Shaping a nanobody against a YrhB domain

A surface of aromatic rings, aliphatic side chains and exposed backbone poses a chemical problem: a binder must cover the greasy parts closely while leaving polar groups their hydrogen bonds. Such is the site on our target, a YrhB domain-containing protein from Actinomycetes. Every structure and effect described here is a prediction, with no binding measurements behind it.

Target: MILRDAWHRAQEMLDSTIRVRHPVEIVICAVVEHETAWAFAYNTRPFLENADFLAGLVGNGPVVVPKNGDSPFLASSARPILEQLDQLDQLASEA

Starting nanobody: EVQLVESGGGLVQTGDSLRLSCAASGSIDGKSDMAWFRQAPGKQRELVARVNSGGKTAYADFAKVRFTISRDTAKQTVYLQMSSLRPEDTAVYYCAVLNWFATYWGQGTQVTVSS

The predicted pose of the binder on its target:
Amino acid sequence: MILRDAWHRAQEMLDSTIRVRHPVEIVICAVVEHETAWAFAYNTRPFLENADFLAGLVGNGPVVVPKNGDSPFLASSARPILEQLDQLDQLASEA
Amino acid sequence: EVQLVESGGGLVQTGDSLRLSCAASGSIDGKSDMAWFRQAPGKQRELVARVNSGGKTAYADFAKVRFTISRDTAKQTVYLQMSSLRPEDTAVYYCAVLNWFATYWGQGTQVTVSS
């Protein structure tokens, strides 16, 4: 799965979850590639473009798009994303 | 892994001042923001103040006049100077480190302001 496809799937996930009834525009602001997935960070446009720190999201976990075509999901914000993805791969290989 | 330790909370009287400190252990991204939040009983956790890696600050309206956030990047420490404390400021105060992919929270420190 190339970045463009993963990006579109991340946008669909945001549309069905975080953006539902959210009063402020939310945009993808960063991406990281892991061996088995893409992860996308996001926040509000006023925060990102106008330094409106009070409008910014806090505690929002990144969108993970598995390269194998599995459904995207929201990861925890409480741990580094690459560490979470490593742990998930390890658990899957042990199953 | 990042661990945050708050200190400086306690019981004080109306009009008193307190300085809260929060030290981050472990490596934090140099572009991370640091922030203070608070949660009063029965209320949602709310932002008090936030400071970016360049020292730019933002405050909630209730904090703009009475509270000052600062950070020491070399010590990975953030401070909240609270002045003219009121009973309404009674809450658990939480330190946070914010980056693009994660939010790390401290365990909180209790601030109680008696009338």

Numbering is sequential along each chain, with no antibody scheme applied. At the start, the nanobody's CDR2 loop covers the target's helical F47 and F53, its framework meets target V58, and its CDR3 reaches the target's strands and neighbouring loops. Each round mutates the template, the best nanobody so far, and only an improvement replaces it.

Round 1 tries D33S in CDR1, where the aspartate grazes target F47. Predicted affinity falls. The variant cannot be placed reliably on the target, and so faint an original contact does not explain why.

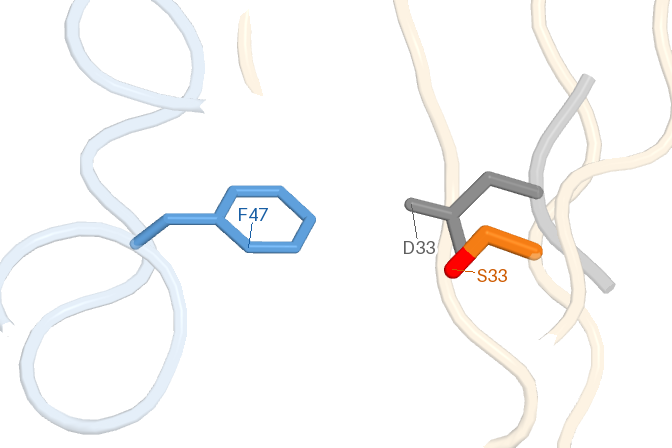
D33S beside target F47, with the old side chain gray, the new one orange and target residues blue. Dashes in these pictures mark polar contacts in a single prediction; the text counts only contacts that most of the models share.

Round 2 makes S32A, at a CDR1 serine with no lasting target contact. The variant is predicted to bind worse, and its placement is uncertain. The hydroxyl may help shape the loop.

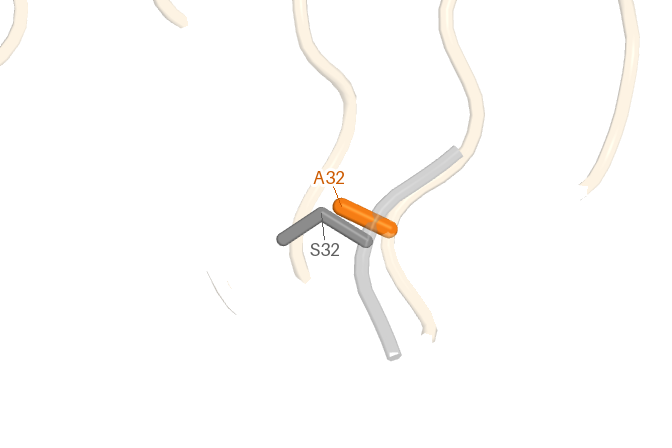
S32A, with no target residue near enough to draw.

In round 3, Y104K replaces a CDR3 tyrosine that brushes target A78, R79 and P80. It comes out behind in the prediction. No dependable complex emerges; a positive charge may sit poorly near the target's arginine.

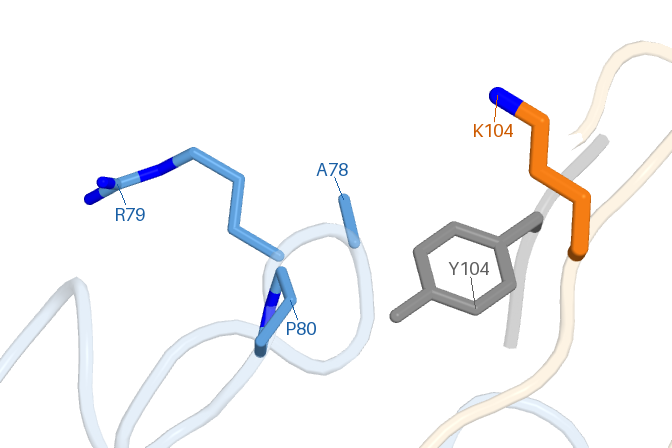
Y104K with target A78, R79 and P80.

Round 4 combines D33E+R50H+Y59F. In CDR2, R50 rests against target F47 and F53 and Y59 skims target L54, while D33 grazes F47. The combination is inferior by the score. Its position on the target is unresolved, and no single mutation can be blamed.

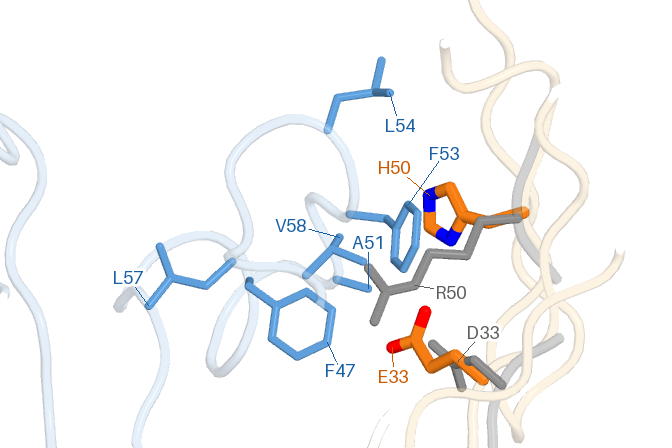
R50H and D33E near target F47, F53 and L54.

Round 5 brings Y59K+L98Y+F101L. Besides Y59, this alters two CDR3 residues: L98 leans on target V58, and F101 nestles among target A30, V31, V32, A39, F40, A41, P62 and I81. Predicted affinity drops, with no trustworthy arrangement to inspect. Leucine may underfill that hydrophobic pocket, though the other mutations could also be responsible.

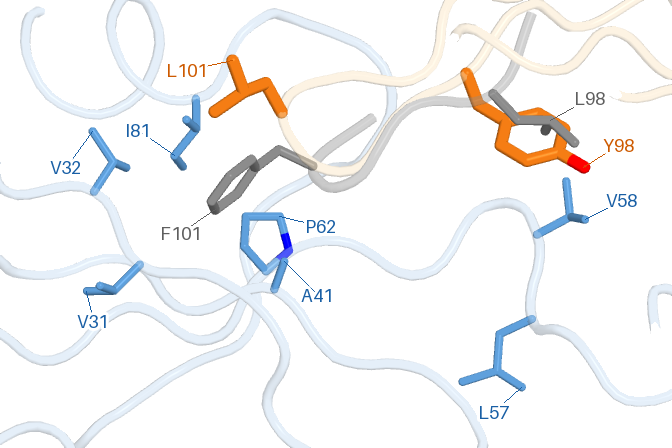
F101L and L98Y with target V32, A41, V58, P62 and I81.

Round 6 tests D33Y+F101G+A102G, changing the aspartate near target F47, the pocket ring and a CDR3 alanine that lightly meets target S77 and R79. The set is predicted to be damaging. The binding mode is unclear; two adjacent glycines could both empty the pocket and loosen the loop.

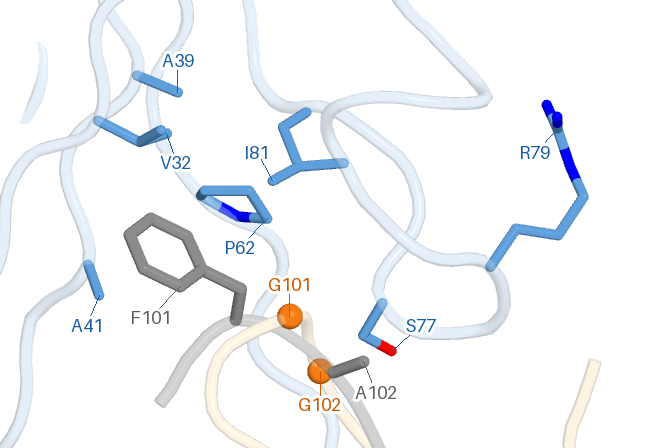
F101G and A102G, laid onto the earlier design's pose, with target V32, P62, S77 and R79.

Round 7 takes A102G alone, removing the methyl group beside target S77 and R79. This variant is predicted to bind worse and has no well-defined position. Alanine probably restrains CDR3 in a way glycine cannot.

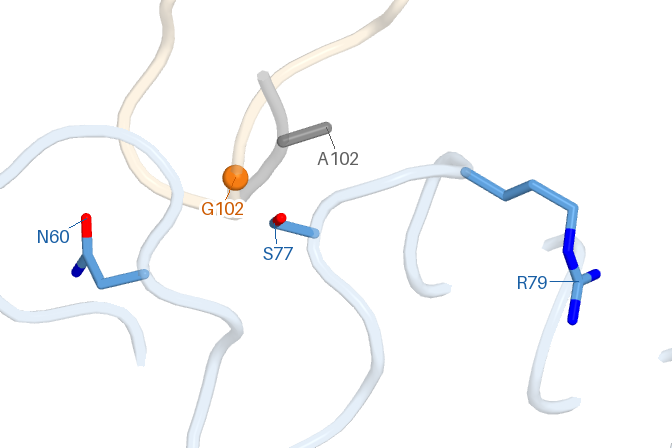
A102G with target N60, S77 and R79.

Round 8 applies D33I+W100F+F101Y. CDR3's W100 lies against target C29, A30 and L48, next to F101 in its pocket; D33 is marginal at target F47. The trio comes out behind in the prediction, without a credible docking geometry. Burying tyrosine's hydroxyl might be costly, but that mutation is not isolated.

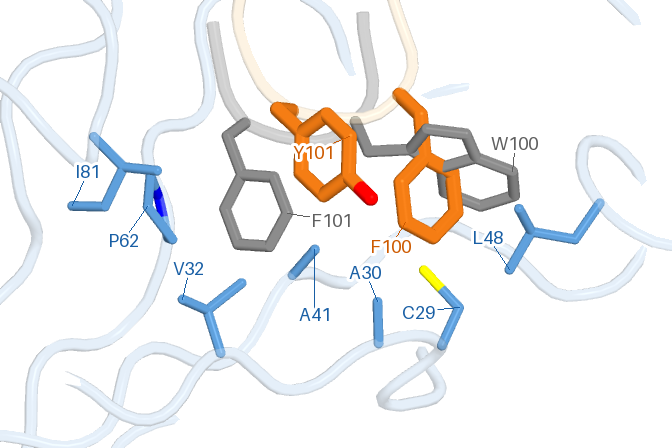
F101Y and W100F with target C29, A30, V32, L48 and I81.

Round 9 makes A58G, at a CDR2 alanine pressed against target F53. Predicted affinity rises, and this becomes the template. Glycine only brushes F53, while the nanobody's K56 shifts from F53 to target A51. Losing the methyl may let CDR2 settle more comfortably around the ring.

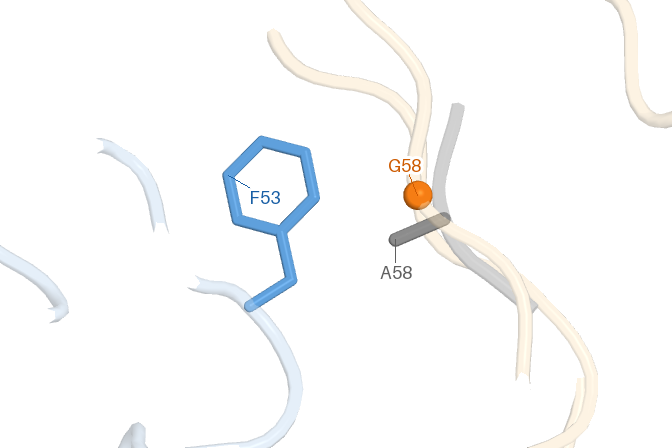
A58G beside target F53.

Round 10 tries D33N, where the aspartate now skims both target F47 and F53. The variant is far inferior by the score and cannot be positioned with confidence. The shape hardly changes, so charge or hydrogen bonding may matter, but the contacts offer no explanation.

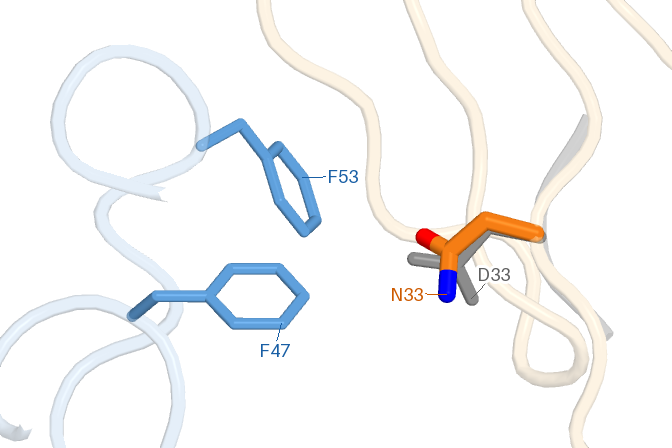
D33N with target F47 and F53.

In round 11, R50W replaces the arginine lying against target F47 and F53. Predicted affinity falls sharply. No reliable complex forms in the model; a rigid indole may be too bulky beside these two rings.

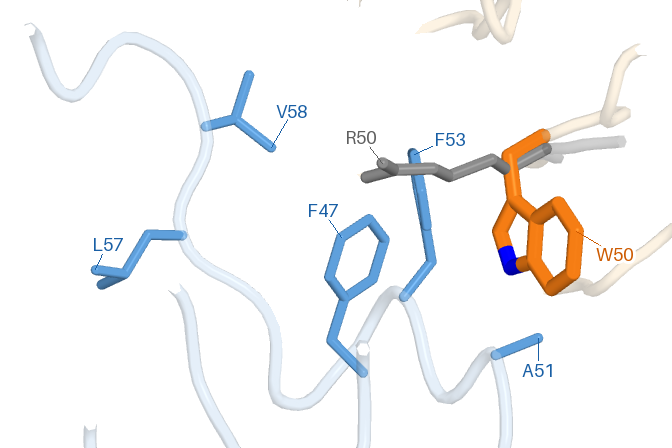
R50W with target F47, F53, L57 and V58.

Round 12 introduces F101N, at the ring enclosed by the target's strands, P62 and I81. It is predicted to be severely damaging, and the placement becomes uncertain. A small polar amide presumably neither fills this pocket nor recovers the cost of shedding water.

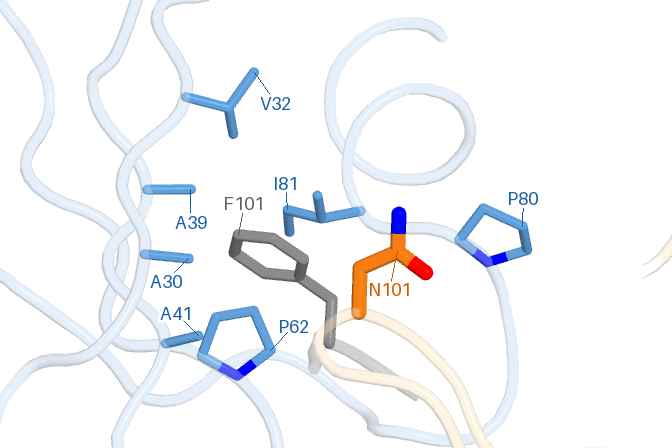
F101N among target A30, V32, A39, A41, P62 and I81.

Round 13 makes W100A, removing the indole that covers target C29, A30 and L48. The variant is predicted to bind better and takes over as the template. Alanine only grazes target A30 and A41. The tryptophan's contacts may have come at the price of crowding or loop strain.

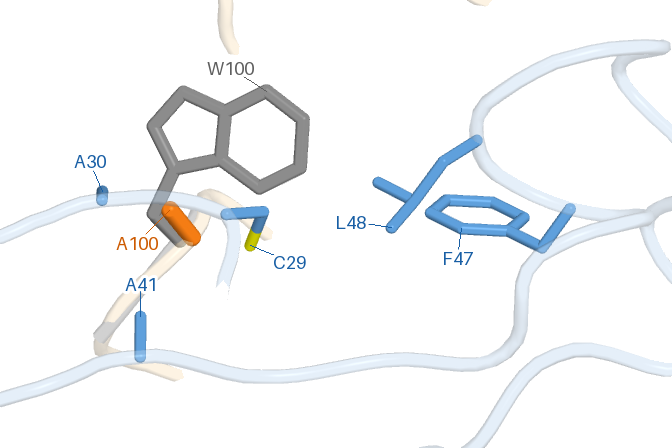
W100A with target C29, A30, A41 and L48.

Round 14 tests Y104W, at the tyrosine skirting target A78, R79 and P80. It is inferior by the score. Tryptophan brushes only A78, the nanobody's T103 loses its hydrogen bond to the backbone of target G59, and the nanobody's E1 approaches the like-charged target E83. The larger ring seems to nudge the binder out of alignment.

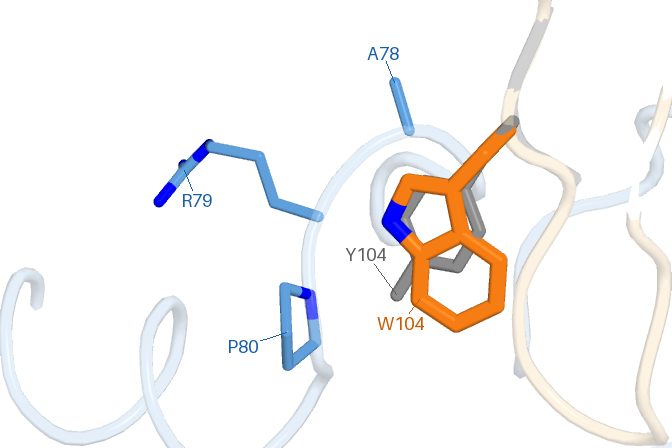
Y104W with target A78, R79 and P80.

Round 15 joins K31S+D33S+R50G. K31 in CDR1 has no persistent target contact, D33 skims target F47 and F53, and R50 lies against both. The combination comes out ahead in the prediction and is the new template. S31 stays clear, G50 grazes F53, and S33 now sits snugly against that ring. The nanobody's N52 lets go of F53, and its L98 moves from target V58 to F47 and F53. Removing the arginine may make room for this repacking, but no mutation earns individual credit. D33S alone lost ground in round 1, so its effect may depend on its surroundings.

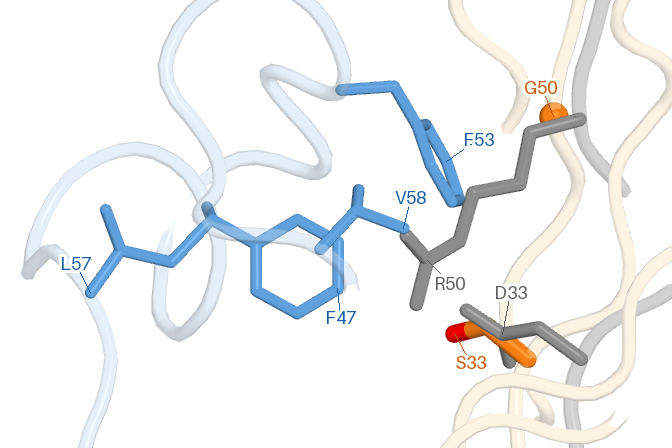
R50G and D33S with target F47, F53, L57 and V58.

Round 16 makes A102L, at the alanine lightly touching target S77 and R79. Predicted affinity falls, even though leucine lies closely against target A78, R79 and P80. With glycine also behind, alanine may balance loop restraint against bulk.

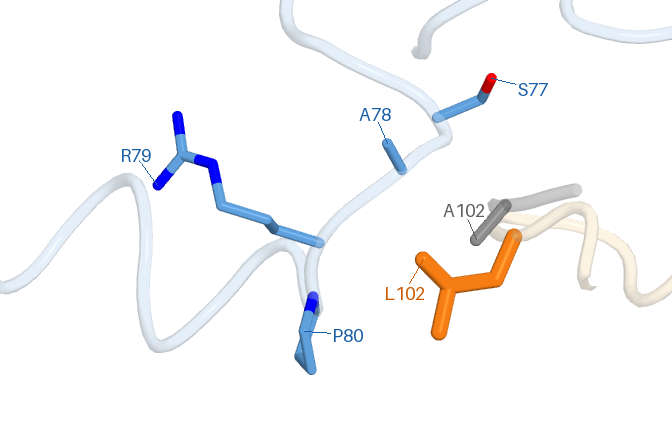
A102L with target S77, A78, R79 and P80.

In round 17, Y104D replaces the ring bordering target A78, R79 and P80. The variant is predicted to bind worse. Aspartate makes no sustained target contact, even with R79 nearby. Since lysine and tryptophan also trail, tyrosine's particular shape may matter here.

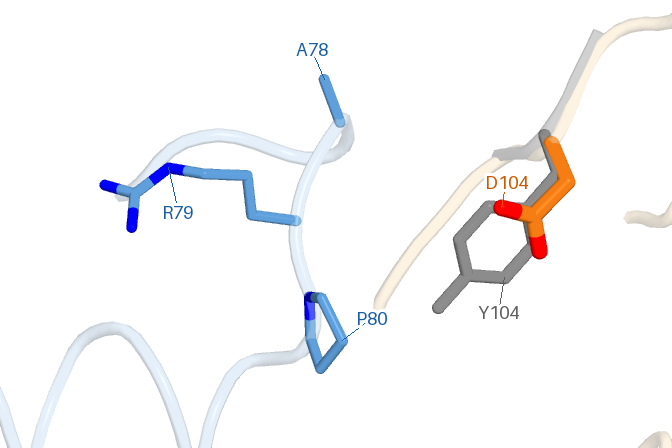
Y104D with target A78, R79 and P80.

Round 18 tries G50P, where the glycine just reaches target F53. It comes out far behind in the prediction, with no dependable placement. Proline may distort the backbone leading into CDR2.

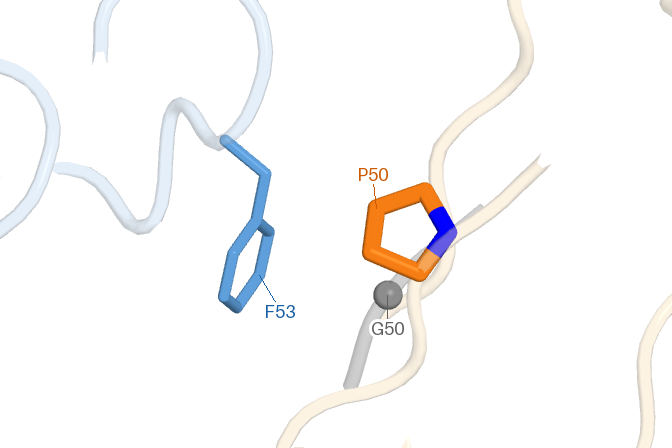
G50P beside target F53.

The best design is therefore the round 15 template, carrying K31S+D33S+R50G+A58G+W100A. It is predicted to bind far better than the starting nanobody, and its interface is modelled with confidence.

Final nanobody: EVQLVESGGGLVQTGDSLRLSCAASGSIDGSSSMAWFRQAPGKQRELVAGVNSGGKTGYADFAKVRFTISRDTAKQTVYLQMSSLRPEDTAVYYCAVLNAFATYWGQGTQVTVSS

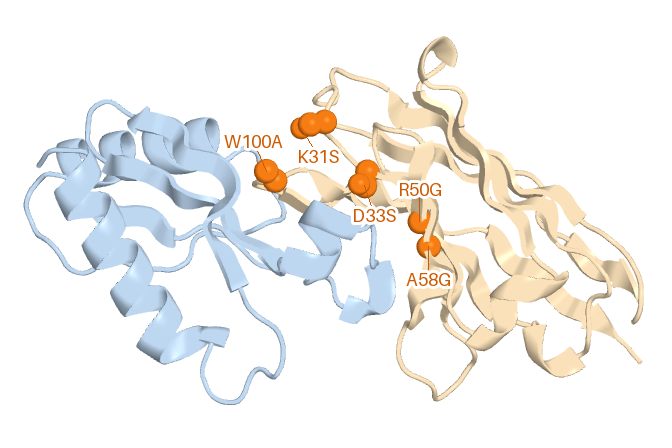
The final complex, with the target pale blue, the nanobody pale orange and the side chains that differ from the start as orange spheres.

For this target, the predictions favor a phenylalanine at nanobody position 101, filling the pocket between the target's strands, P62 and I81. They favor hydrophobic cover elsewhere: the nanobody's L98 on target F47 and F53, its framework L47 on target F53 and L54, and its F37 and W105 on target V58. The nanobody's K56 lies along target N50 and A51, and its T103 hydrogen-bonds to the backbones of target G59 and S77.

Around these contacts, the predictions favor small side chains on the nanobody: glycine at 58, alanine at 100 and 102, and serine at 33 with glycine at 50, a pair supported only together with K31S. They also favor keeping S32 and Y104. They argue against a small polar residue at 101, tryptophan or proline at 50, a charge or larger ring at 104, and bulk added merely to gain contacts.